Designing a nanobody against bacterial DNA-binding protein HU-beta

Target, HU-beta: MNKSDLVDAVASSADLTKASAARAVDATLDAIGGALGNGDSVSLVGFGTFSVRHRAARDGRNPQTGAPMHIPASKVPGFKAGKGLKDKVKGS

Starting nanobody, numbered sequentially along its chain: QVQLVESGGGLVQVGGSLRLSCVVSGSSSIYGATGWYRQAPGKRREMVADIYFFGTIYYAGSVKGRFTISRDNAKKTSYLQMNNVKPEDTGVYYCRLGVYPPYWGQGTQVTVSS

Predicted complex (target, then binder):
Amino acid sequence: MNKSDLVDAVASSADLTKASAARAVDATLDAIGGALGNGDSVSLVGFGTFSVRHRAARDGRNPQTGAPMHIPASKVPGFKAGKGLKDKVKGS
Amino acid sequence: QVQLVESGGGLVQVGGSLRLSCVVSGSSSIYGATGWYRQAPGKRREMVADIYFFGTIYYAGSVKGRFTISRDNAKKTSYLQMNNVKPEDTGVYYCRLGVYPPYWGQGTQVTVSS
Repeated sequence: MNKSDLVDAVASSADLTKASAARAVDATLDAIGGALGNGDSVSLVGFGTFSVRHRAARDGRNPQTGAPMHIPASKVPGFKAGKGLKDKVKGS
Repeated sequence: QVQLVESGGGLVQVGGSLRLSCVVSGSSSIYGATGWYRQAPGKRREMVADIYFFGTIYYAGSVKGRFTISRDNAKKTSYLQMNNVKPEDTGVYYCRLGVYPPYWGQGTQVTVSS
């Protein structure tokens, strides 16, 4: 399932035109990205939480040369699934 | 602090063309939704054109085929090319950055005369 398929499903289920559903999907993703970019989280009860994770500094290797290098701490976007979503994947 | 400054508004004759610009400062990039909205006297602000995070572009039906939105990430600038303008296009044009949080410019007046 790609973005176009998702939009079609949303349009059909919500009685929206494809254009309106596409814009709503894009706006939703943009809002989540904006919130995470501001250091906020997005919590959707029963579904999951989008948040920023902090990765510790570590030693690693240069992917181009293979030489040892220090990898500084960083921030990464993350998602933690809620119970409702986990149960749906499990099939119960 | 993120700030948006519109320019390029003014008087234009029916059927003419005008190009609006919006410069973003206080941000390292145009990240998130980039759009143009307009407000005529006594009406609510309405969407004209949007570019979203994944690059998809949306136009209001009333401007489709006549207006073109674009952006230059290196210059942190968005553009609205207005062609074949109509009296109904008269209003204050605002640029917008982001769905959440939203940032707005102060607006630039566009007046279409016959």

All structures and binding outcomes here are computed predictions, not measurements.

1. Is the nanobody better, worse or tied with glutamine in place of Thr56 and arginine in place of Gly98? Prediction: Tied, so the starting sequence remains the working design. In the binder's CDR2 loop, position 56 trades a hydrogen bond to target Lys3 for packing against target Asp26, while Arg98 in CDR3 only grazes the surface. New packing elsewhere may offset lost hydrogen bonds to target Arg23 and Asp30.

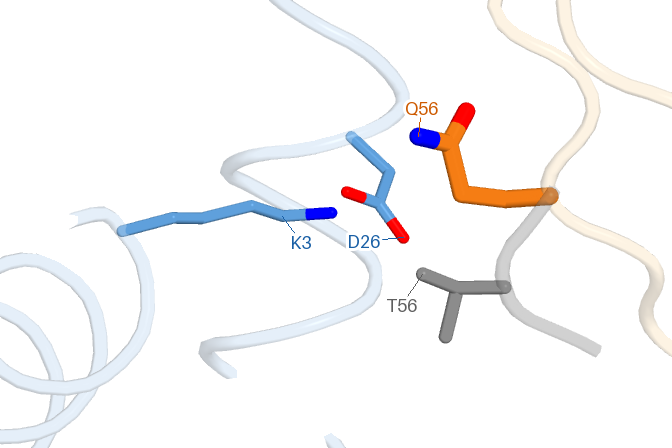
Glutamine (orange) in place of Thr56 (gray), with target Lys3 and Asp26 in blue. Here and below, any dashes link polar atoms that lie close in one sampled model; the text goes by what most predictions agree on, which may be fewer bonds.

2. Are arginine in place of Tyr52 and aspartate in place of Pro101 likely to harm binding? Prediction: Yes, likely harmful. The binder's Tyr52, in CDR2, hydrogen-bonds to target Arg23 and lies along its helix, while Pro101 in CDR3 meets target Asn38. The variant cannot be placed reliably, so repulsion between the two arginines is only a possible cause.

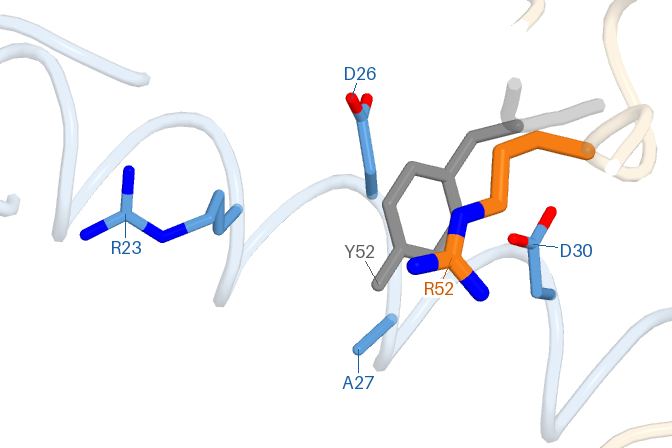
Arginine in place of Tyr52, with target Arg23, Asp26, Ala27 and Asp30.

3. Does a variant with asparagine in place of Gly32 and arginine in place of Tyr58 outperform the working design? Prediction: No, it underperforms. Gly32 in CDR1 makes little contact, but Tyr58 in CDR2 covers target Ala22, Arg23 and Asp26, hydrogen-bonding to the alanine's backbone and the aspartate. Losing this ring plausibly matters more, though the new arrangement is uncertain.

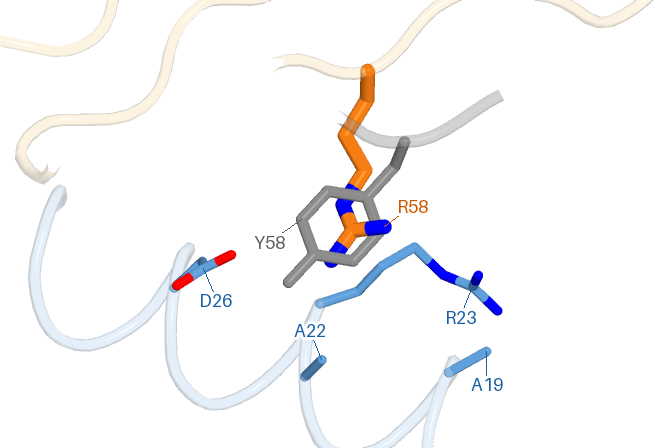
Arginine in place of Tyr58, with target Ala19, Ala22, Arg23 and Asp26.

4. Better, worse or tie: which describes histidine in place of Tyr52 with arginine in place of Val99? Prediction: Worse. Val99 in CDR3 rests against target Ala27, Asp30 and Ala31, a patch that may suit a compact side chain, and histidine offers less packing surface than tyrosine. Without a dependable structure, neither explanation is settled.

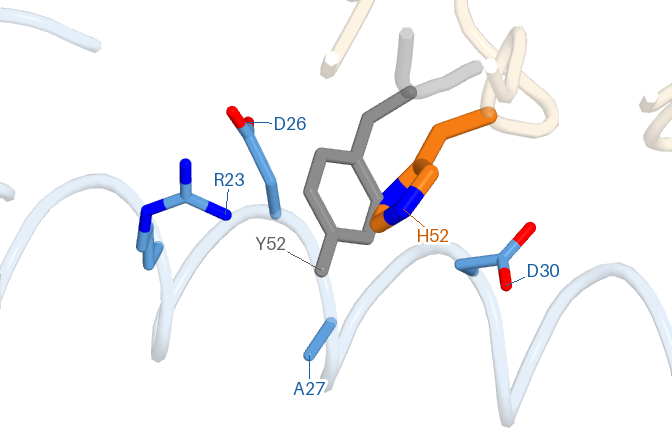
Histidine in place of Tyr52, with target Arg23, Asp26, Ala27 and Asp30.

5. Is binding likely to suffer with glutamate in place of Ala33 and phenylalanine in place of Tyr52? Prediction: No, likely neutral, and the working design stays. Ala33 in CDR1 bonds to target Asp30 through its backbone, which another residue could also do. Phenylalanine may preserve tyrosine's ring packing, but the variant's contacts are unresolved.

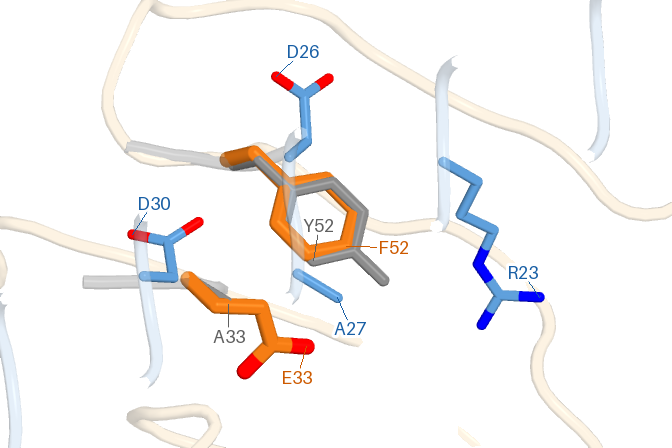
Phenylalanine in place of Tyr52 and glutamate in place of Ala33, with target Arg23, Asp26, Ala27 and Asp30.

6. Do glutamate in place of Tyr52 and phenylalanine in place of Tyr58 improve on the working design? Prediction: No, the variant underperforms. No trustworthy pose emerges. Glutamate would replace an aromatic ring with negative charge near target Asp26, and Phe58 lacks tyrosine's hydrogen-bonding hydroxyl, so either mutation could be responsible.

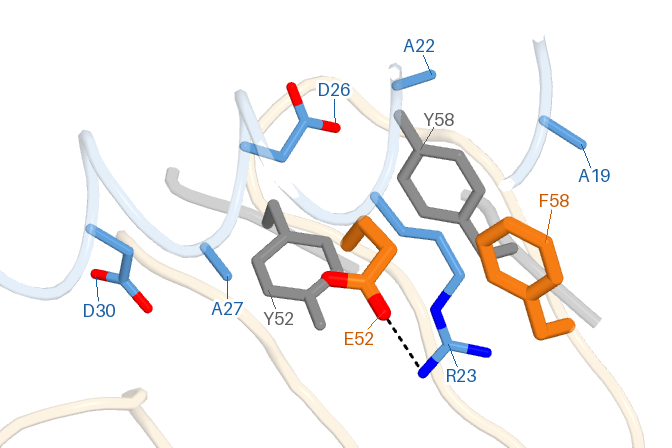
Glutamate in place of Tyr52 and phenylalanine in place of Tyr58, with target residues including Ala22, Arg23 and Asp26.

7. Is the result better, worse or a tie with methionine in place of Thr34 and glycine in place of Thr56? Prediction: Far better, and both mutations join the working design. Position 34 in CDR1 has no lasting target contact before or after. Thr56's hydrogen bond to target Lys3 gives way to one from the Gly56 backbone to target Asp26, and binder Phe54 gains backbone bonds to target Lys3 and Asp30, although binder Tyr37 and Val99 lose hydrogen bonds. Glycine may let CDR2 settle closer, but this round cannot exclude an indirect contribution from methionine.

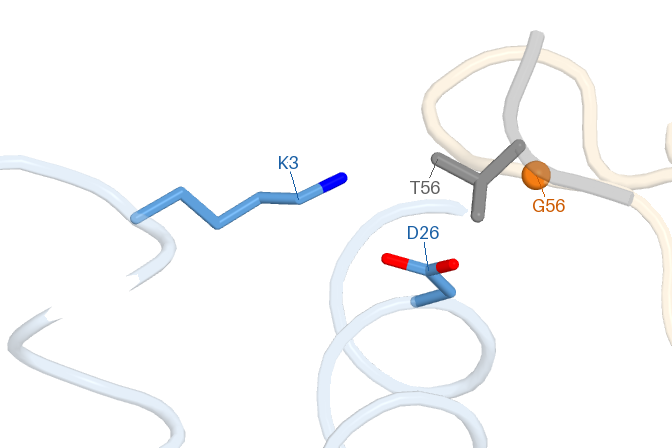
Glycine in place of Thr56, with target Lys3 and Asp26.

8. Are asparagine in place of Gly32 and tyrosine in place of Ala33 likely to hurt binding? Prediction: No, likely beneficial, and both are carried forward. Asn32 has no persistent target contact, and Tyr33 only brushes target Arg23 and Asp30, giving up alanine's backbone bond to the latter. These contacts do not explain the gain.

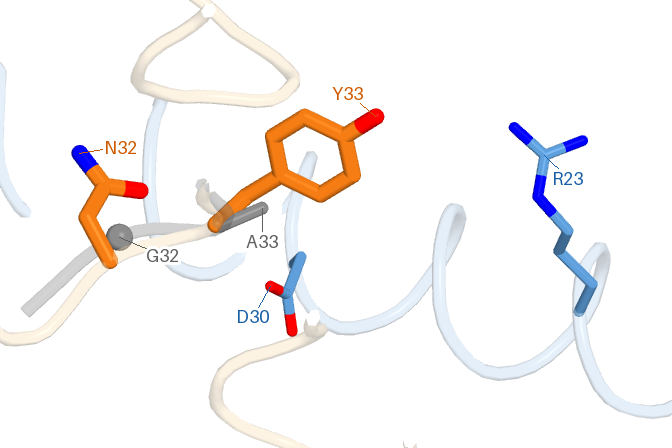
Tyrosine in place of Ala33 and asparagine in place of Gly32, with target Arg23 and Asp30.

9. Does methionine in place of Tyr52, with glutamine in place of Pro101, outperform the new working design? Prediction: No, it underperforms. Met52 touches the same target residues as tyrosine but loses the hydrogen bond to target Arg23, and Gln101 scarcely reaches target Asn38. New contacts from binder Tyr100 to target Gly34 and Asp40 apparently cannot compensate.

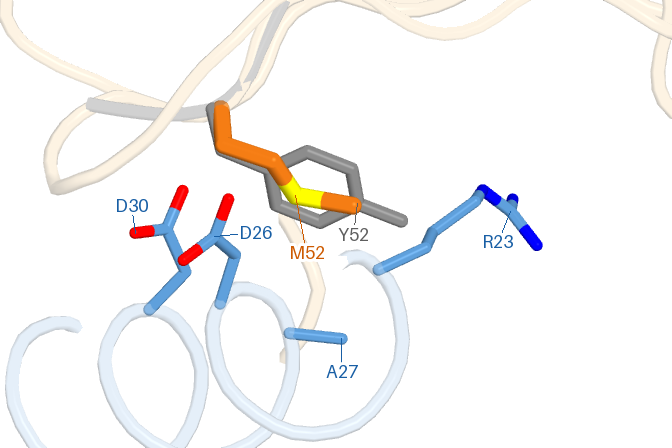
Methionine in place of Tyr52, with target Arg23, Asp26, Ala27 and Asp30.

10. Which tag, better, worse or tie, fits tryptophan in place of Phe53 with asparagine in place of Tyr58? Prediction: Far worse. Trp53 in CDR2 keeps the backbone bond to target Asp30. The short Asn58 loses tyrosine's packing and hydrogen bonds, and binder Tyr52 loses its bond to target Arg23. These losses are the likeliest cause.

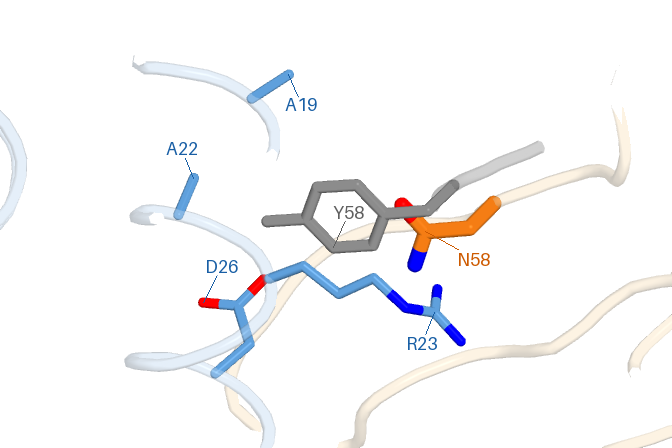
Asparagine in place of Tyr58, with target Ala19, Ala22, Arg23 and Asp26.

11. Would lysine in place of Tyr33 and serine in place of Asp50 be expected to harm binding? Prediction: Yes, likely harmful. Position 33 stays peripheral. Asp50 in CDR2 forms a salt bridge with target Arg23 that neutral serine cannot make. Binder Tyr52's hydrogen bond to that arginine also disappears, suggesting that the bridge holds it in position.

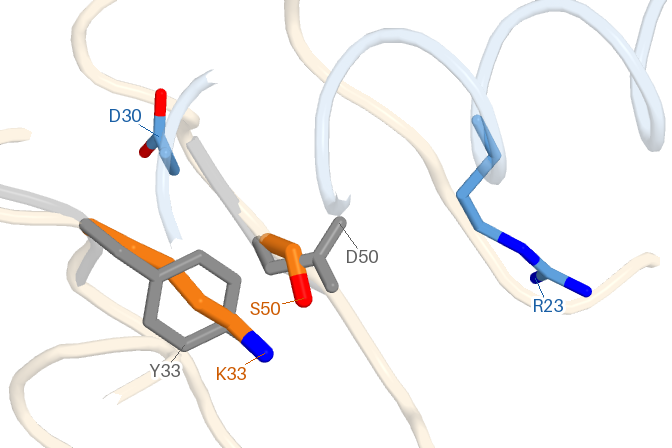
Lysine in place of Tyr33 and serine in place of Asp50, with target Arg23 and Asp30.

12. Do tryptophan in place of Phe53 and arginine in place of Gly55 beat the working design? Prediction: No, they fall far short. Trp53 adds packing against target Asp30 and Gly33, but Arg55 loses glycine's light contacts, and neighbouring Phe54 loses its backbone bonds to target Lys3 and Asp30. This stretch of CDR2 may need a backbone shape that glycine adopts more easily.

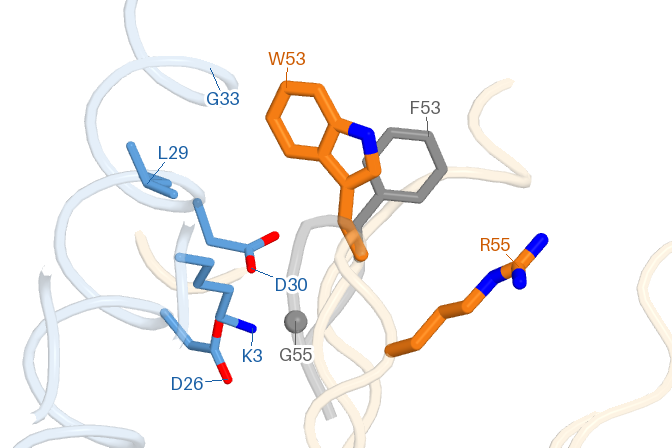
Tryptophan in place of Phe53 and arginine in place of Gly55, with target residues including Lys3, Asp30 and Gly33.

13. Does tyrosine in place of Phe53, with leucine in place of Tyr58, rate as better, worse or a tie? Prediction: Far worse. Tyr53 retains the backbone bond to target Asp30. Leu58 meets only target Arg23, abandoning target Ala22 and Asp26, which suggests that hydrophobic bulk alone cannot replace tyrosine's ring and hydroxyl.

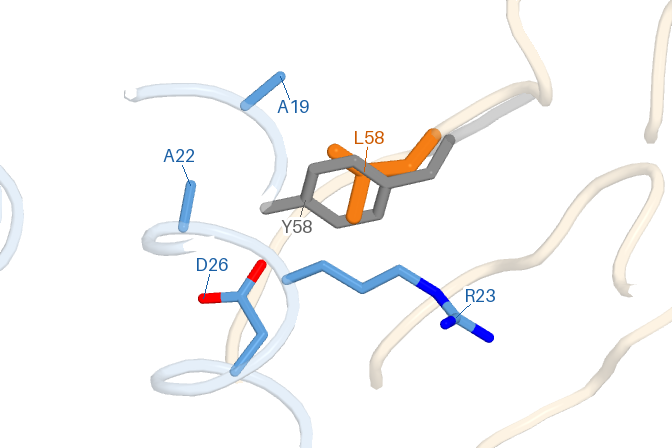
Leucine in place of Tyr58, with target Ala19, Ala22, Arg23 and Asp26.

14. Are tyrosine in place of Phe54 and tryptophan in place of Tyr58 likely to weaken binding? Prediction: Yes, likely harmful. Tyr54 keeps phenylalanine's contacts, including packing against target Leu29 and Asp30. Trp58 still bonds to target Asp26 and reaches target Ala19, but loses the hydrogen bond to target Ala22's backbone, which may explain the decline.

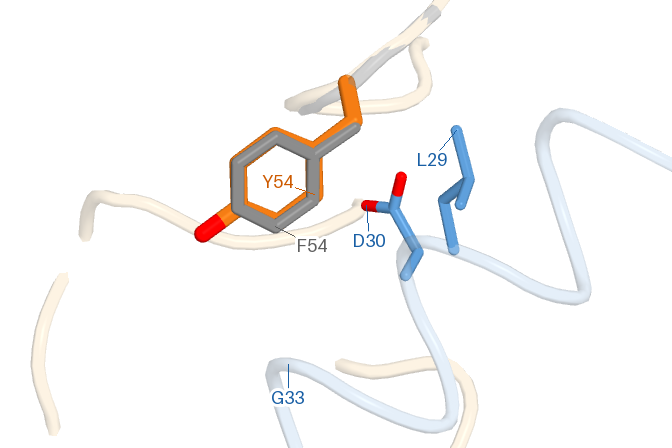
Tyrosine in place of Phe54, with target Leu29, Asp30 and Gly33.

15. Does threonine in place of Asp50, with tryptophan in place of Tyr100, outperform the working design? Prediction: No, it underperforms by a wide margin. Target Arg23 loses its salt bridge, its hydrogen bond to binder Tyr52 and its packing with framework residue Met47. In CDR3, Trp100 keeps target Ala35 but leaves target Ala31. Both sites may contribute.

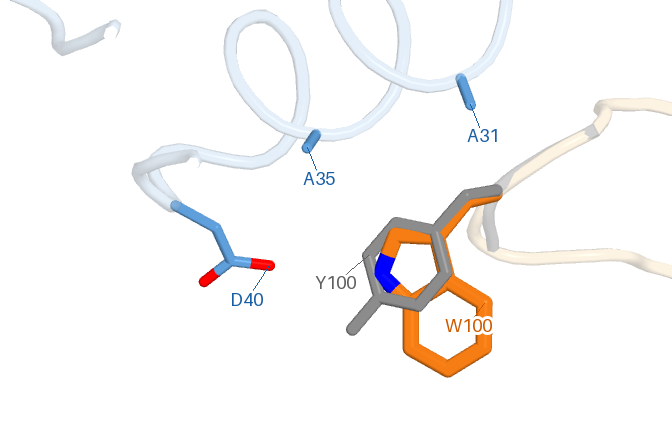
Tryptophan in place of Tyr100, with target Ala31, Ala35 and Asp40.

16. Better, worse or tie: how does arginine in place of Tyr52 fare with phenylalanine in place of Tyr100? Prediction: Far worse. The variant's placement is uncertain. Phenylalanine could plausibly keep Tyr100's packing against target Ala31 and Ala35, so suspicion falls more on Arg52, which would put positive charge beside target Arg23.

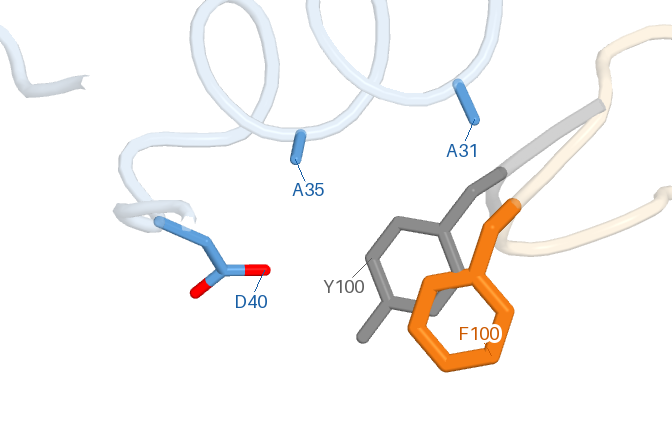
Phenylalanine in place of Tyr100, overlaid on the working design's pose, with target Ala31, Ala35 and Asp40.

The best design comes from round 8, carries Asn32, Tyr33, Met34 and Gly56, and is predicted to bind far better than the start.

Final sequence: QVQLVESGGGLVQVGGSLRLSCVVSGSSSIYNYMGWYRQAPGKRREMVADIYFFGGIYYAGSVKGRFTISRDNAKKTSYLQMNNVKPEDTGVYYCRLGVYPPYWGQGTQVTVSS

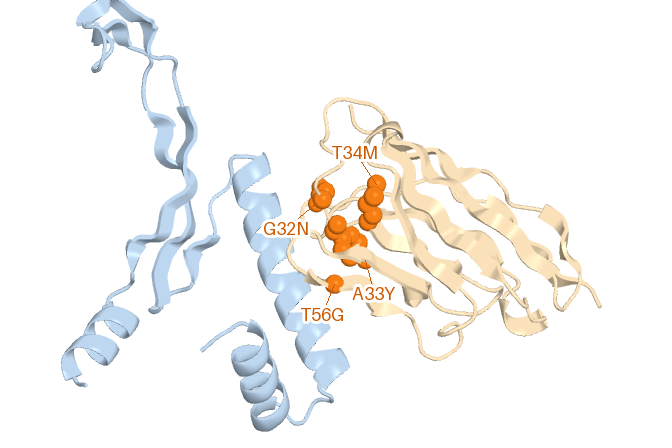
The final complex, with the target pale blue, the binder pale orange and side chains that differ from the start as orange spheres.

The predictions favor a binder that lays CDR2 along the target's helix from Ala22 to Asp30. Target Arg23 appears to want a negative partner, binder Asp50, supported by a six-membered aromatic ring at position 52: tyrosine, or possibly phenylalanine. Binder Tyr58 supplies both packing and hydrogen bonds. Phe53, Phe54 and Gly56 bond through the binder's backbone, with glycines at 55 and 56 seemingly allowing a close fit. In CDR3, Val99, Tyr100 and Pro101 offer largely nonpolar surfaces to target Ala31, Ala35 and Asn38.

The predictions disfavor neutralizing binder Asp50, putting charge at 52, replacing Tyr58 or crowding positions 53 to 55. Because every round pairs two mutations, each of these single-position preferences remains an inference.